The starting design was a 65-residue minibinder that lay against a DUF1398 domain-containing protein from Streptococcus, using one strand and one helix. All structures and outcomes here are model predictions, not experimental results.

Target sequence: MLNIIDIQKAHETFTGPDFPKLIQAFKEMGMVANTVSLEKGLVTYTDLVGDFVQQTGYQVHTLIALQADKEQAQADLKAHQSGQTTFPTFCEDMAKSGIAYWTIDLEAMTCTYYGQNDKAVMIENIQESNVIIKEKMICH

Starting design: NKNLKYIIIIERDEDEDGKYYGYLYRAPKDDDDEEDYQLLAYEVIDKSFSEALAAMFNELLLYLQ

Modelled complex:
Amino acid sequence: MLNIIDIQKAHETFTGPDFPKLIQAFKEMGMVANTVSLEKGLVTYTDLVGDFVQQTGYQVHTLIALQADKEQAQADLKAHQSGQTTFPTFCEDMAKSGIAYWTIDLEAMTCTYYGQNDKAVMIENIQESNVIIKEKMICH
Amino acid sequence: NKNLKYIIIIERDEDEDGKYYGYLYRAPKDDDDEEDYQLLAYEVIDKSFSEALAAMFNELLLYLQ
Repeated sequence: MLNIIDIQKAHETFTGPDFPKLIQAFKEMGMVANTVSLEKGLVTYTDLVGDFVQQTGYQVHTLIALQADKEQAQADLKAHQSGQTTFPTFCEDMAKSGIAYWTIDLEAMTCTYYGQNDKAVMIENIQESNVIIKEKMICH
Repeated sequence: NKNLKYIIIIERDEDEDGKYYGYLYRAPKDDDDEEDYQLLAYEVIDKSFSEALAAMFNELLLYLQ
């Protein structure tokens, strides 16, 4: 039996003519603030009014180091950005560097990385980029 | 004027498993060449299009820092 909701979504494409409009669309979908918790393996999406949903994310196997190492966390991020690591490996590397979670804030356009003590270890600015999002339906 | 840098593709197999398959690609730095886009992330999301999109967008945002 065909899923009516999925058929309707098959004809929708999230293509922004510019990056700010794409970001605004995600905020309106309830992704104003997104927290990725490595210890809990949860992603929390928070909307503009403070309501939230949680989804399963990657839960690290590494015990998160008590002392955060900012320089190593920055190096781990750069290695991931260069394509050297998968997301699970990046998460394990971040745990070894003392990162417990990070929060993406689409109002501020920042990503803040936090240690076990809930203090910011590093703050990164989210840069504008040219992005297209395509939905494809595969039939056999 | 703007060169496309990243592509998110979300596929659904309408006939079979009902899962979403998310891909994040990055363009080669020199767009004069016909080089392939680099696959940066791949996810299988067994819930909804919106959940798949959210997951792939969060992965993209790591590369934009």

The binder's first strand paired backbone to backbone with target residues Asn130 to Ile138. On the binder's helix, Leu53 and Phe57 met target Phe26, while Leu62 sat among target His80, Phe87, Phe90 and Trp102. The binder's last residue, Gln65, hydrogen-bonded to target Gln81 and Tyr113. Each step made replacements in the binder and was compared with the baseline, the best design up to then.

## Step 1: Positions 14, 50 and 57

Leucine in place of Glu14, glycine in place of Ser50 and leucine in place of Phe57 reduced predicted binding and were dropped. Binder Leu14 kept its backbone bond to target Ile138 but left Met137, and binder Leu57 still touched target Ile23 and Phe26. A smaller hydrophobic side chain, or a glycine loosening the helix, may have been the cost.

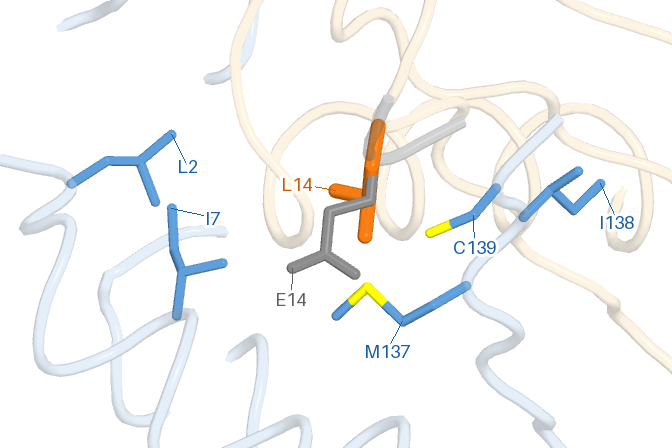
Leucine in place of Glu14, with the old side chain gray, the new one orange and target residues, including Met137, Ile138 and Cys139, blue. These views use one predicted model apiece and draw its polar contacts as dashes; the text follows the consensus of the predictions, so the two can differ.

## Step 2: Positions 4 and 14

With valine in place of Leu4 and leucine in place of Glu14, the design outperformed the baseline in silico and replaced it. Binder Val4 retained target Ile132 but lost Val131. Binder Leu14 lay against target Met137 and Cys139, nonpolar neighbours that plausibly suit leucine better than glutamate. This suggested that step 1 had suffered from its helix replacements.

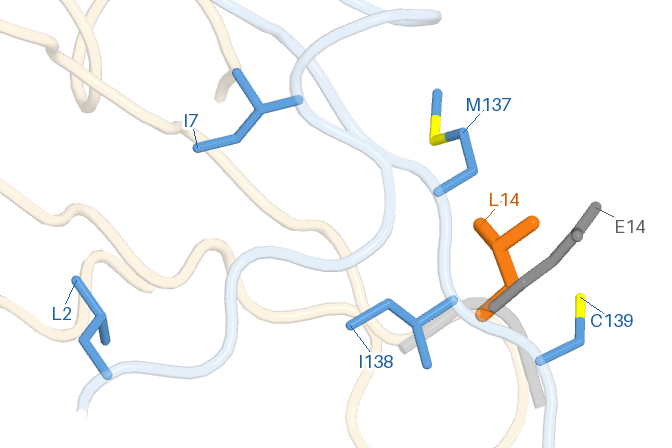
Leucine in place of Glu14, with target Met137, Ile138 and Cys139.

## Step 3: Positions 6 and 60

Histidine in place of Tyr6 and valine in place of Leu60 were expected to reduce affinity sharply, and neither was kept. Binder His6 lost tyrosine's contact with target Ser129 and its backbone bond to target Asn130, while binder Val60 only grazed target Val131. Shrinking both side chains probably loosened this end of the paired strands.

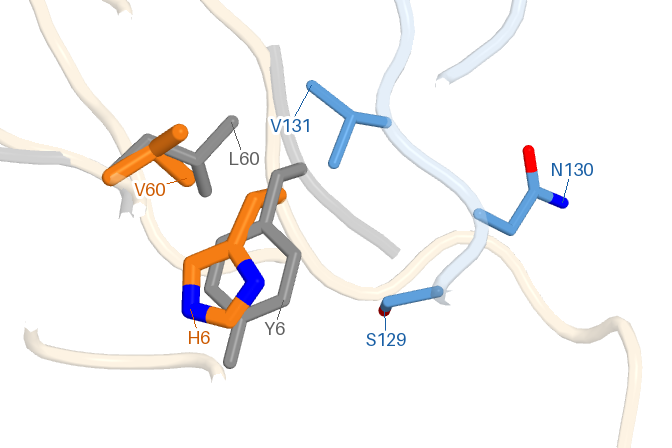
Histidine in place of Tyr6 and valine in place of Leu60, with target Ser129, Asn130 and Val131.

## Step 4: Positions 55 and 57

Valine in place of Ala55 and methionine in place of Phe57 left predicted binding essentially unchanged, so the baseline stood. Binder Val55 hardly reached the target. Binder Met57 held target Phe26 and traded Ile23 for Met31, suggesting that a flexible hydrophobic chain could stand in for the ring.

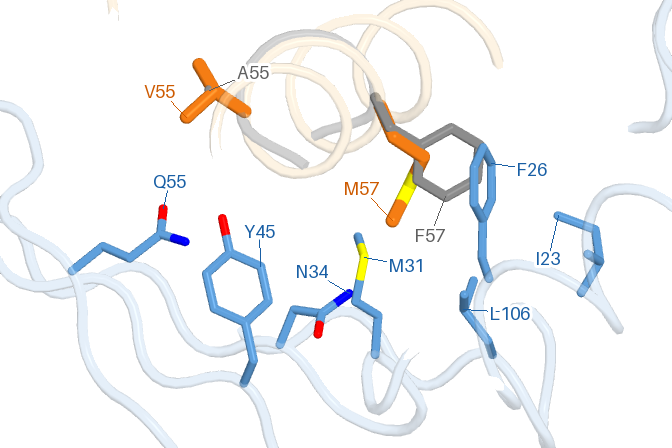
Methionine in place of Phe57 and valine in place of Ala55, with target Ile23, Phe26, Met31 and Tyr45.

## Step 5: Positions 57 and 60

A design with tyrosine in place of Phe57 and valine in place of Leu60 was expected to be a much weaker binder and was discarded. Both new residues reached target Phe19, and the tyrosine hydrogen-bonded to target Asn34, but binder Asn3 and Lys5 lost their bonds to target Asn130. Burying a hydroxyl may have been costly, as may valine, a poor helix former also present in step 3.

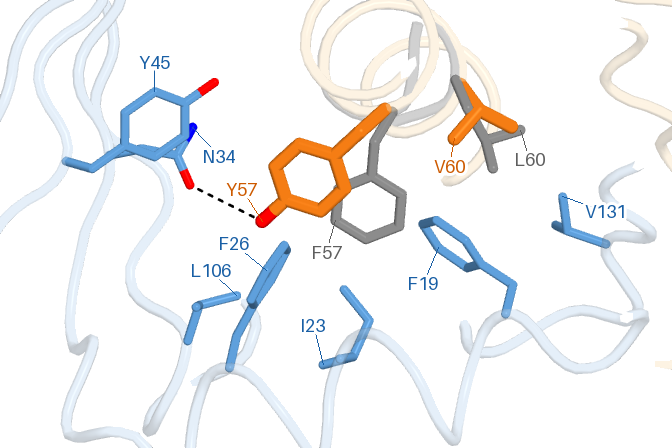
Tyrosine in place of Phe57 and valine in place of Leu60, with target Phe19, Phe26, Asn34 and Val131.

## Step 6: Positions 31, 51 and 55

Serine in place of Asp31, aspartate in place of Glu51 and valine in place of Ala55 improved predicted binding, and all entered the baseline. Binder Asp51 hydrogen-bonded to target Gln55, which the longer glutamate had merely rested against. Binder Ser31 made no lasting contact, and Val55 only brushed target Tyr45. The new bond is a plausible cause, but it was not isolated, and contacts near the start of the binder's strand also shifted.

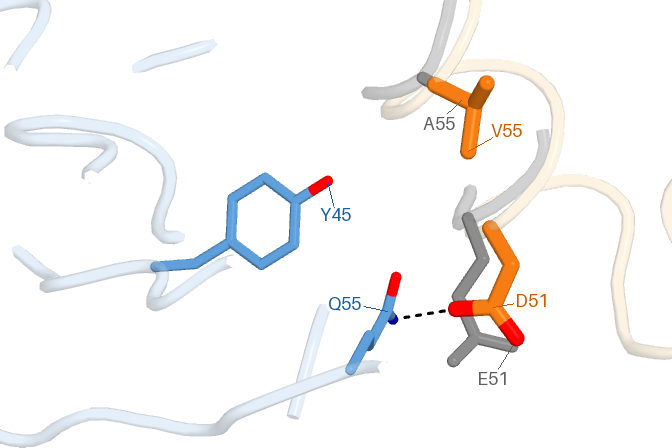
Aspartate in place of Glu51 and valine in place of Ala55, with target Tyr45 and Gln55.

## Step 7: Positions 50 and 63

With glycine in place of Ser50 and histidine in place of Tyr63, predicted binding was about the same, and neither was adopted. The glycine gave up contact with target Leu2. The histidine stayed against target His80 and Gln81 without tyrosine's hydrogen bond. A new bond from binder Gln38 to the backbone of target Ser82 may have compensated.

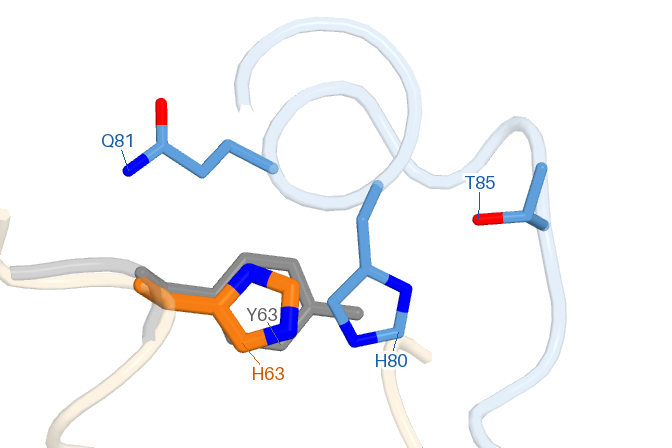
Histidine in place of Tyr63, with target His80, Gln81 and Thr85.

## Step 8: Positions 8, 51 and 65

Phenylalanine in place of Ile8, glutamate in place of Asp51 and arginine in place of Gln65 underperformed severely in silico and were rejected. The binder could not be placed reliably, leaving its new contacts unknown. Binder Ile8 had fitted against target Ile133, and binder Gln65 against target Cys111, Tyr113 and Glu124. Either site may have lacked room for a larger residue.

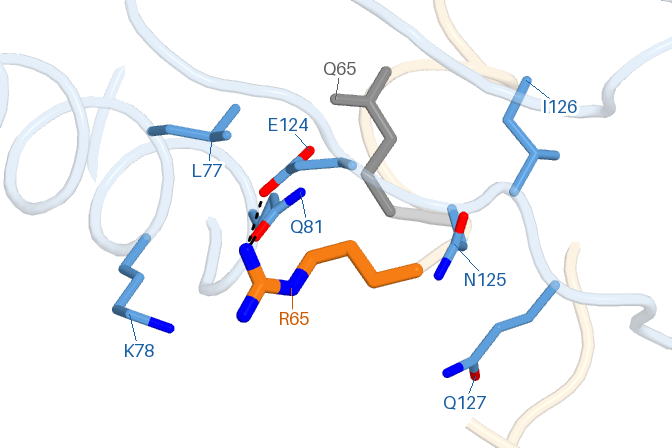
Arginine in place of Gln65, with target Leu77, Gln81 and Glu124.

## Step 9: Positions 8, 29 and 51

Arginine in place of Ile8, arginine in place of Lys29 and histidine in place of Asp51 greatly reduced predicted binding, so the baseline held. Again no dependable pose emerged. Binder Lys29 had scarcely touched the target, making the likelier causes a charge beside target Ile133 or removal of the aspartate bonded to target Gln55.

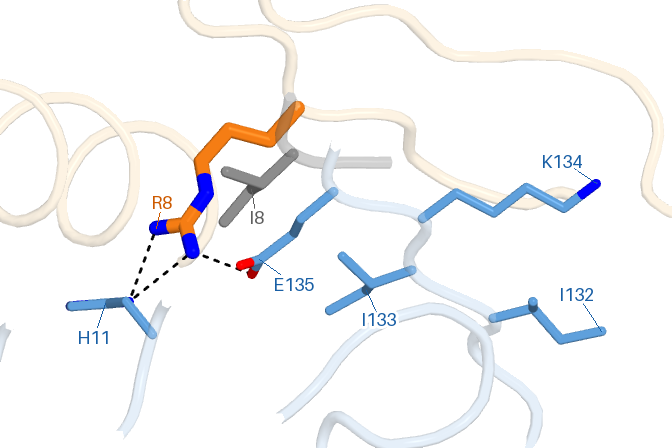
Arginine in place of Ile8, with target Ile132, Ile133 and Lys134.

## Step 10: Positions 47 and 63

Glycine in place of Lys47 and histidine in place of Tyr63 roughly matched the baseline in silico and were not retained. Binder position 47 lay in a loop without stable target contact. Binder His63 kept tyrosine's packing and bonded to the backbone of target His80, again suggesting that either polar ring could serve.

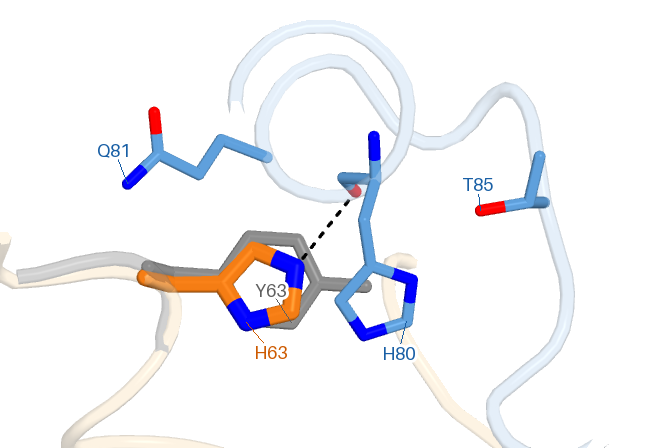
Histidine in place of Tyr63, with target His80, Gln81 and Thr85.

## Step 11: Positions 49 and 59

Tryptophan in place of both Phe49 and Glu59 was expected to reduce affinity substantially, and the pair was dropped. Binder Trp49 kept target Glu135 but lost target Ile7, while binder Trp59 met target Phe87 as glutamate had. The bond from binder Asp51 to target Gln55 also disappeared. The bulky rings found no new partners and may have disturbed the seating of the helix.

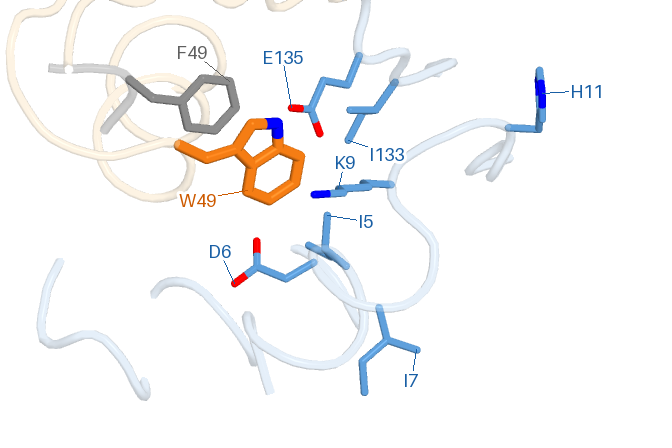
Tryptophan in place of Phe49, with target Ile7, Ile133 and Glu135.

## Step 12: Positions 57 and 62

With tyrosine in place of Phe57 and threonine in place of Leu62, the design was expected to be a far weaker binder and was set aside. The tyrosine gained target Leu22 but lost Met31 and Leu106. The threonine hydrogen-bonded to target His80 but no longer reached Trp102. Both brought hydroxyls into largely hydrophobic sites, so either could have been responsible.

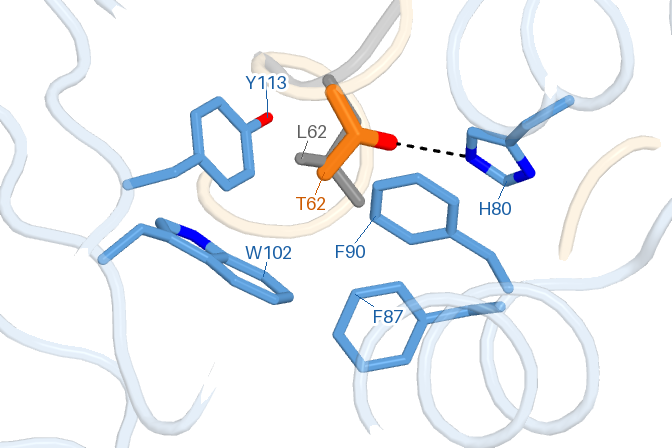
Threonine in place of Leu62, with target His80, Phe87, Phe90 and Trp102.

## Step 13: Positions 15 and 63

Arginine in place of Asp15 and histidine in place of Tyr63 made little difference to predicted binding, and the baseline remained. The arginine kept contact with target Cys139 and His140 and added a salt bridge to target Asp6. The histidine behaved as in step 7. The salt bridge may have been worth little because it came from a loop that could move.

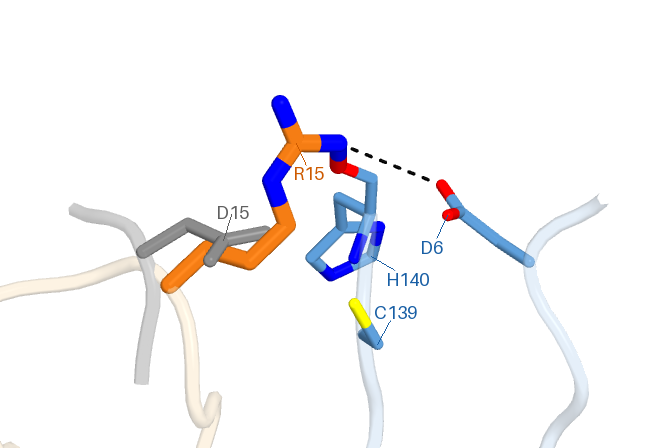
Arginine in place of Asp15, with target Asp6, Cys139 and His140.

## Step 14: Positions 8 and 12

Leucine in place of Ile8 and glycine in place of Arg12 were expected to leave affinity much as it was, and were not carried forward. Both preserved their backbone bonds to the target strand, although the leucine lost contact with target Ile133. The pairing apparently mattered more than the arginine side chain or isoleucine's exact shape.

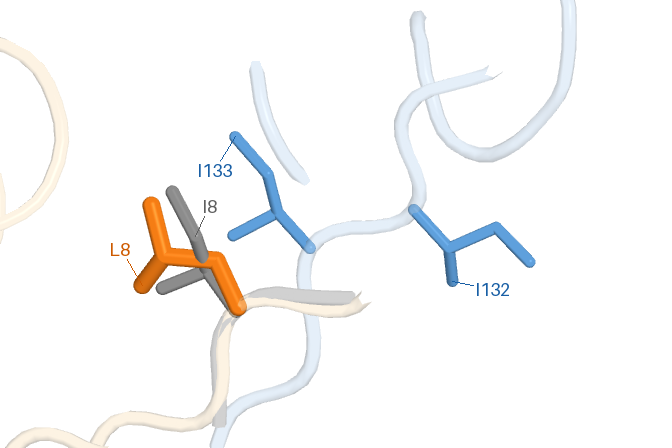
Leucine in place of Ile8, with target Ile132 and Ile133.

## Step 15: Positions 6, 11 and 65

Arginine in place of Tyr6, threonine in place of Glu11 and lysine in place of Gln65 reduced predicted binding drastically and were discarded. No trustworthy pose was available to explain this. The original side chains had all touched the target: tyrosine at Ser129, glutamate at Lys136 and Ile138, and glutamine around Tyr113. Removing an acid and adding positive charges may have upset any of these sites.

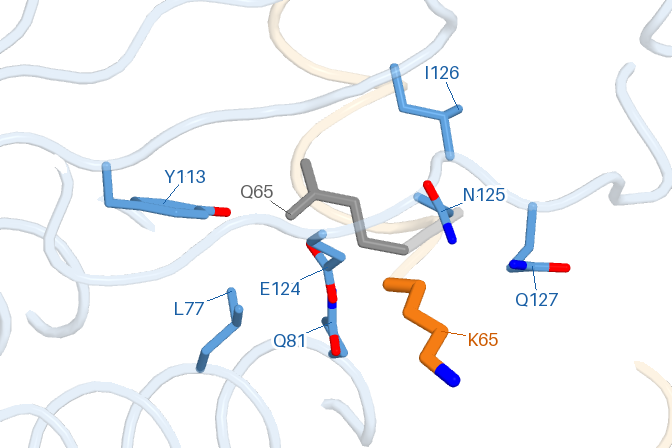
Lysine in place of Gln65, with target Gln81, Tyr113 and Glu124.

## Step 16: Positions 12, 15 and 55

A design with isoleucine in place of Arg12, histidine in place of Asp15 and glutamate in place of Val55 underperformed by a wide margin in silico and was rejected. Binder Ile12 paired with target Lys134 and Lys136, where arginine had paired with Lys136 and Ile138. Binder His15 moved from target Cys139 and His140 to Ile138, while binder Glu55 stayed peripheral. This two-residue slip of the strand probably explains the loss, though no single replacement can be blamed.

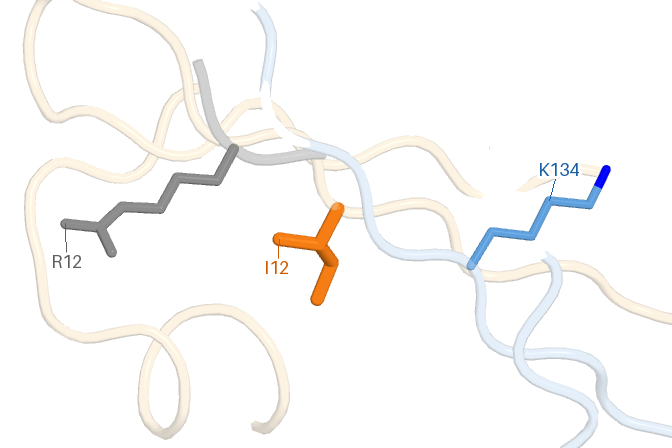
Isoleucine in place of Arg12, with target Lys134 and the old binder laid onto the new pose.

## The best design and what the predictions favor

The design from step 6 was the best overall and was expected to be a stronger binder than the start. It carried valine in place of Leu4, leucine in place of Glu14, serine in place of Asp31, aspartate in place of Glu51 and valine in place of Ala55.

Final design: NKNVKYIIIIERDLDEDGKYYGYLYRAPKDSDDEEDYQLLAYEVIDKSFSDALAVMFNELLLYLQ

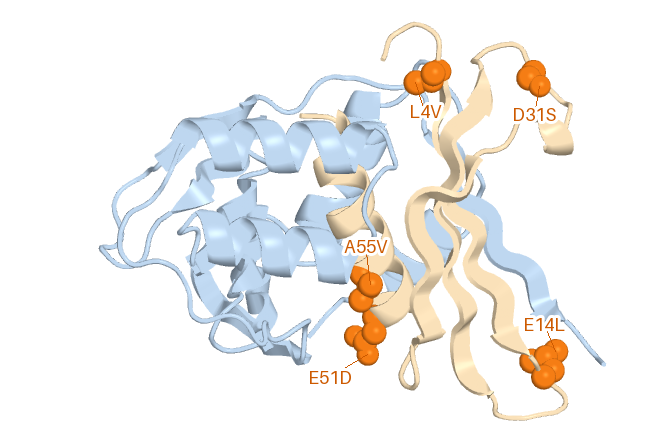
The final complex, with the target pale blue, the binder pale orange and side chains that differ from the start as orange spheres.

Because replacements always came in groups, preferences at single positions are inferences. The predictions favor a strand that keeps binder positions 6, 8, 10, 12 and 14 in register with target Asn130 to Ile138, with tyrosine at 6, an aliphatic residue at 8 and leucine at 14. On the binder's helix, they favor hydrophobic side chains: phenylalanine at 49, phenylalanine or methionine at 57, and leucine at 60 and 62. Polar contacts complete the fit, with aspartate at 51 facing target Gln55, tyrosine or histidine at 63 beside target His80, and glutamine at 65 against target Tyr113.

The predictions disfavor designs with an aromatic or charged residue at binder position 8, positive charge at 6 or 65, hydroxyls at 57 or 62, valine at 60, tryptophans at both 49 and 59, or a shifted strand register.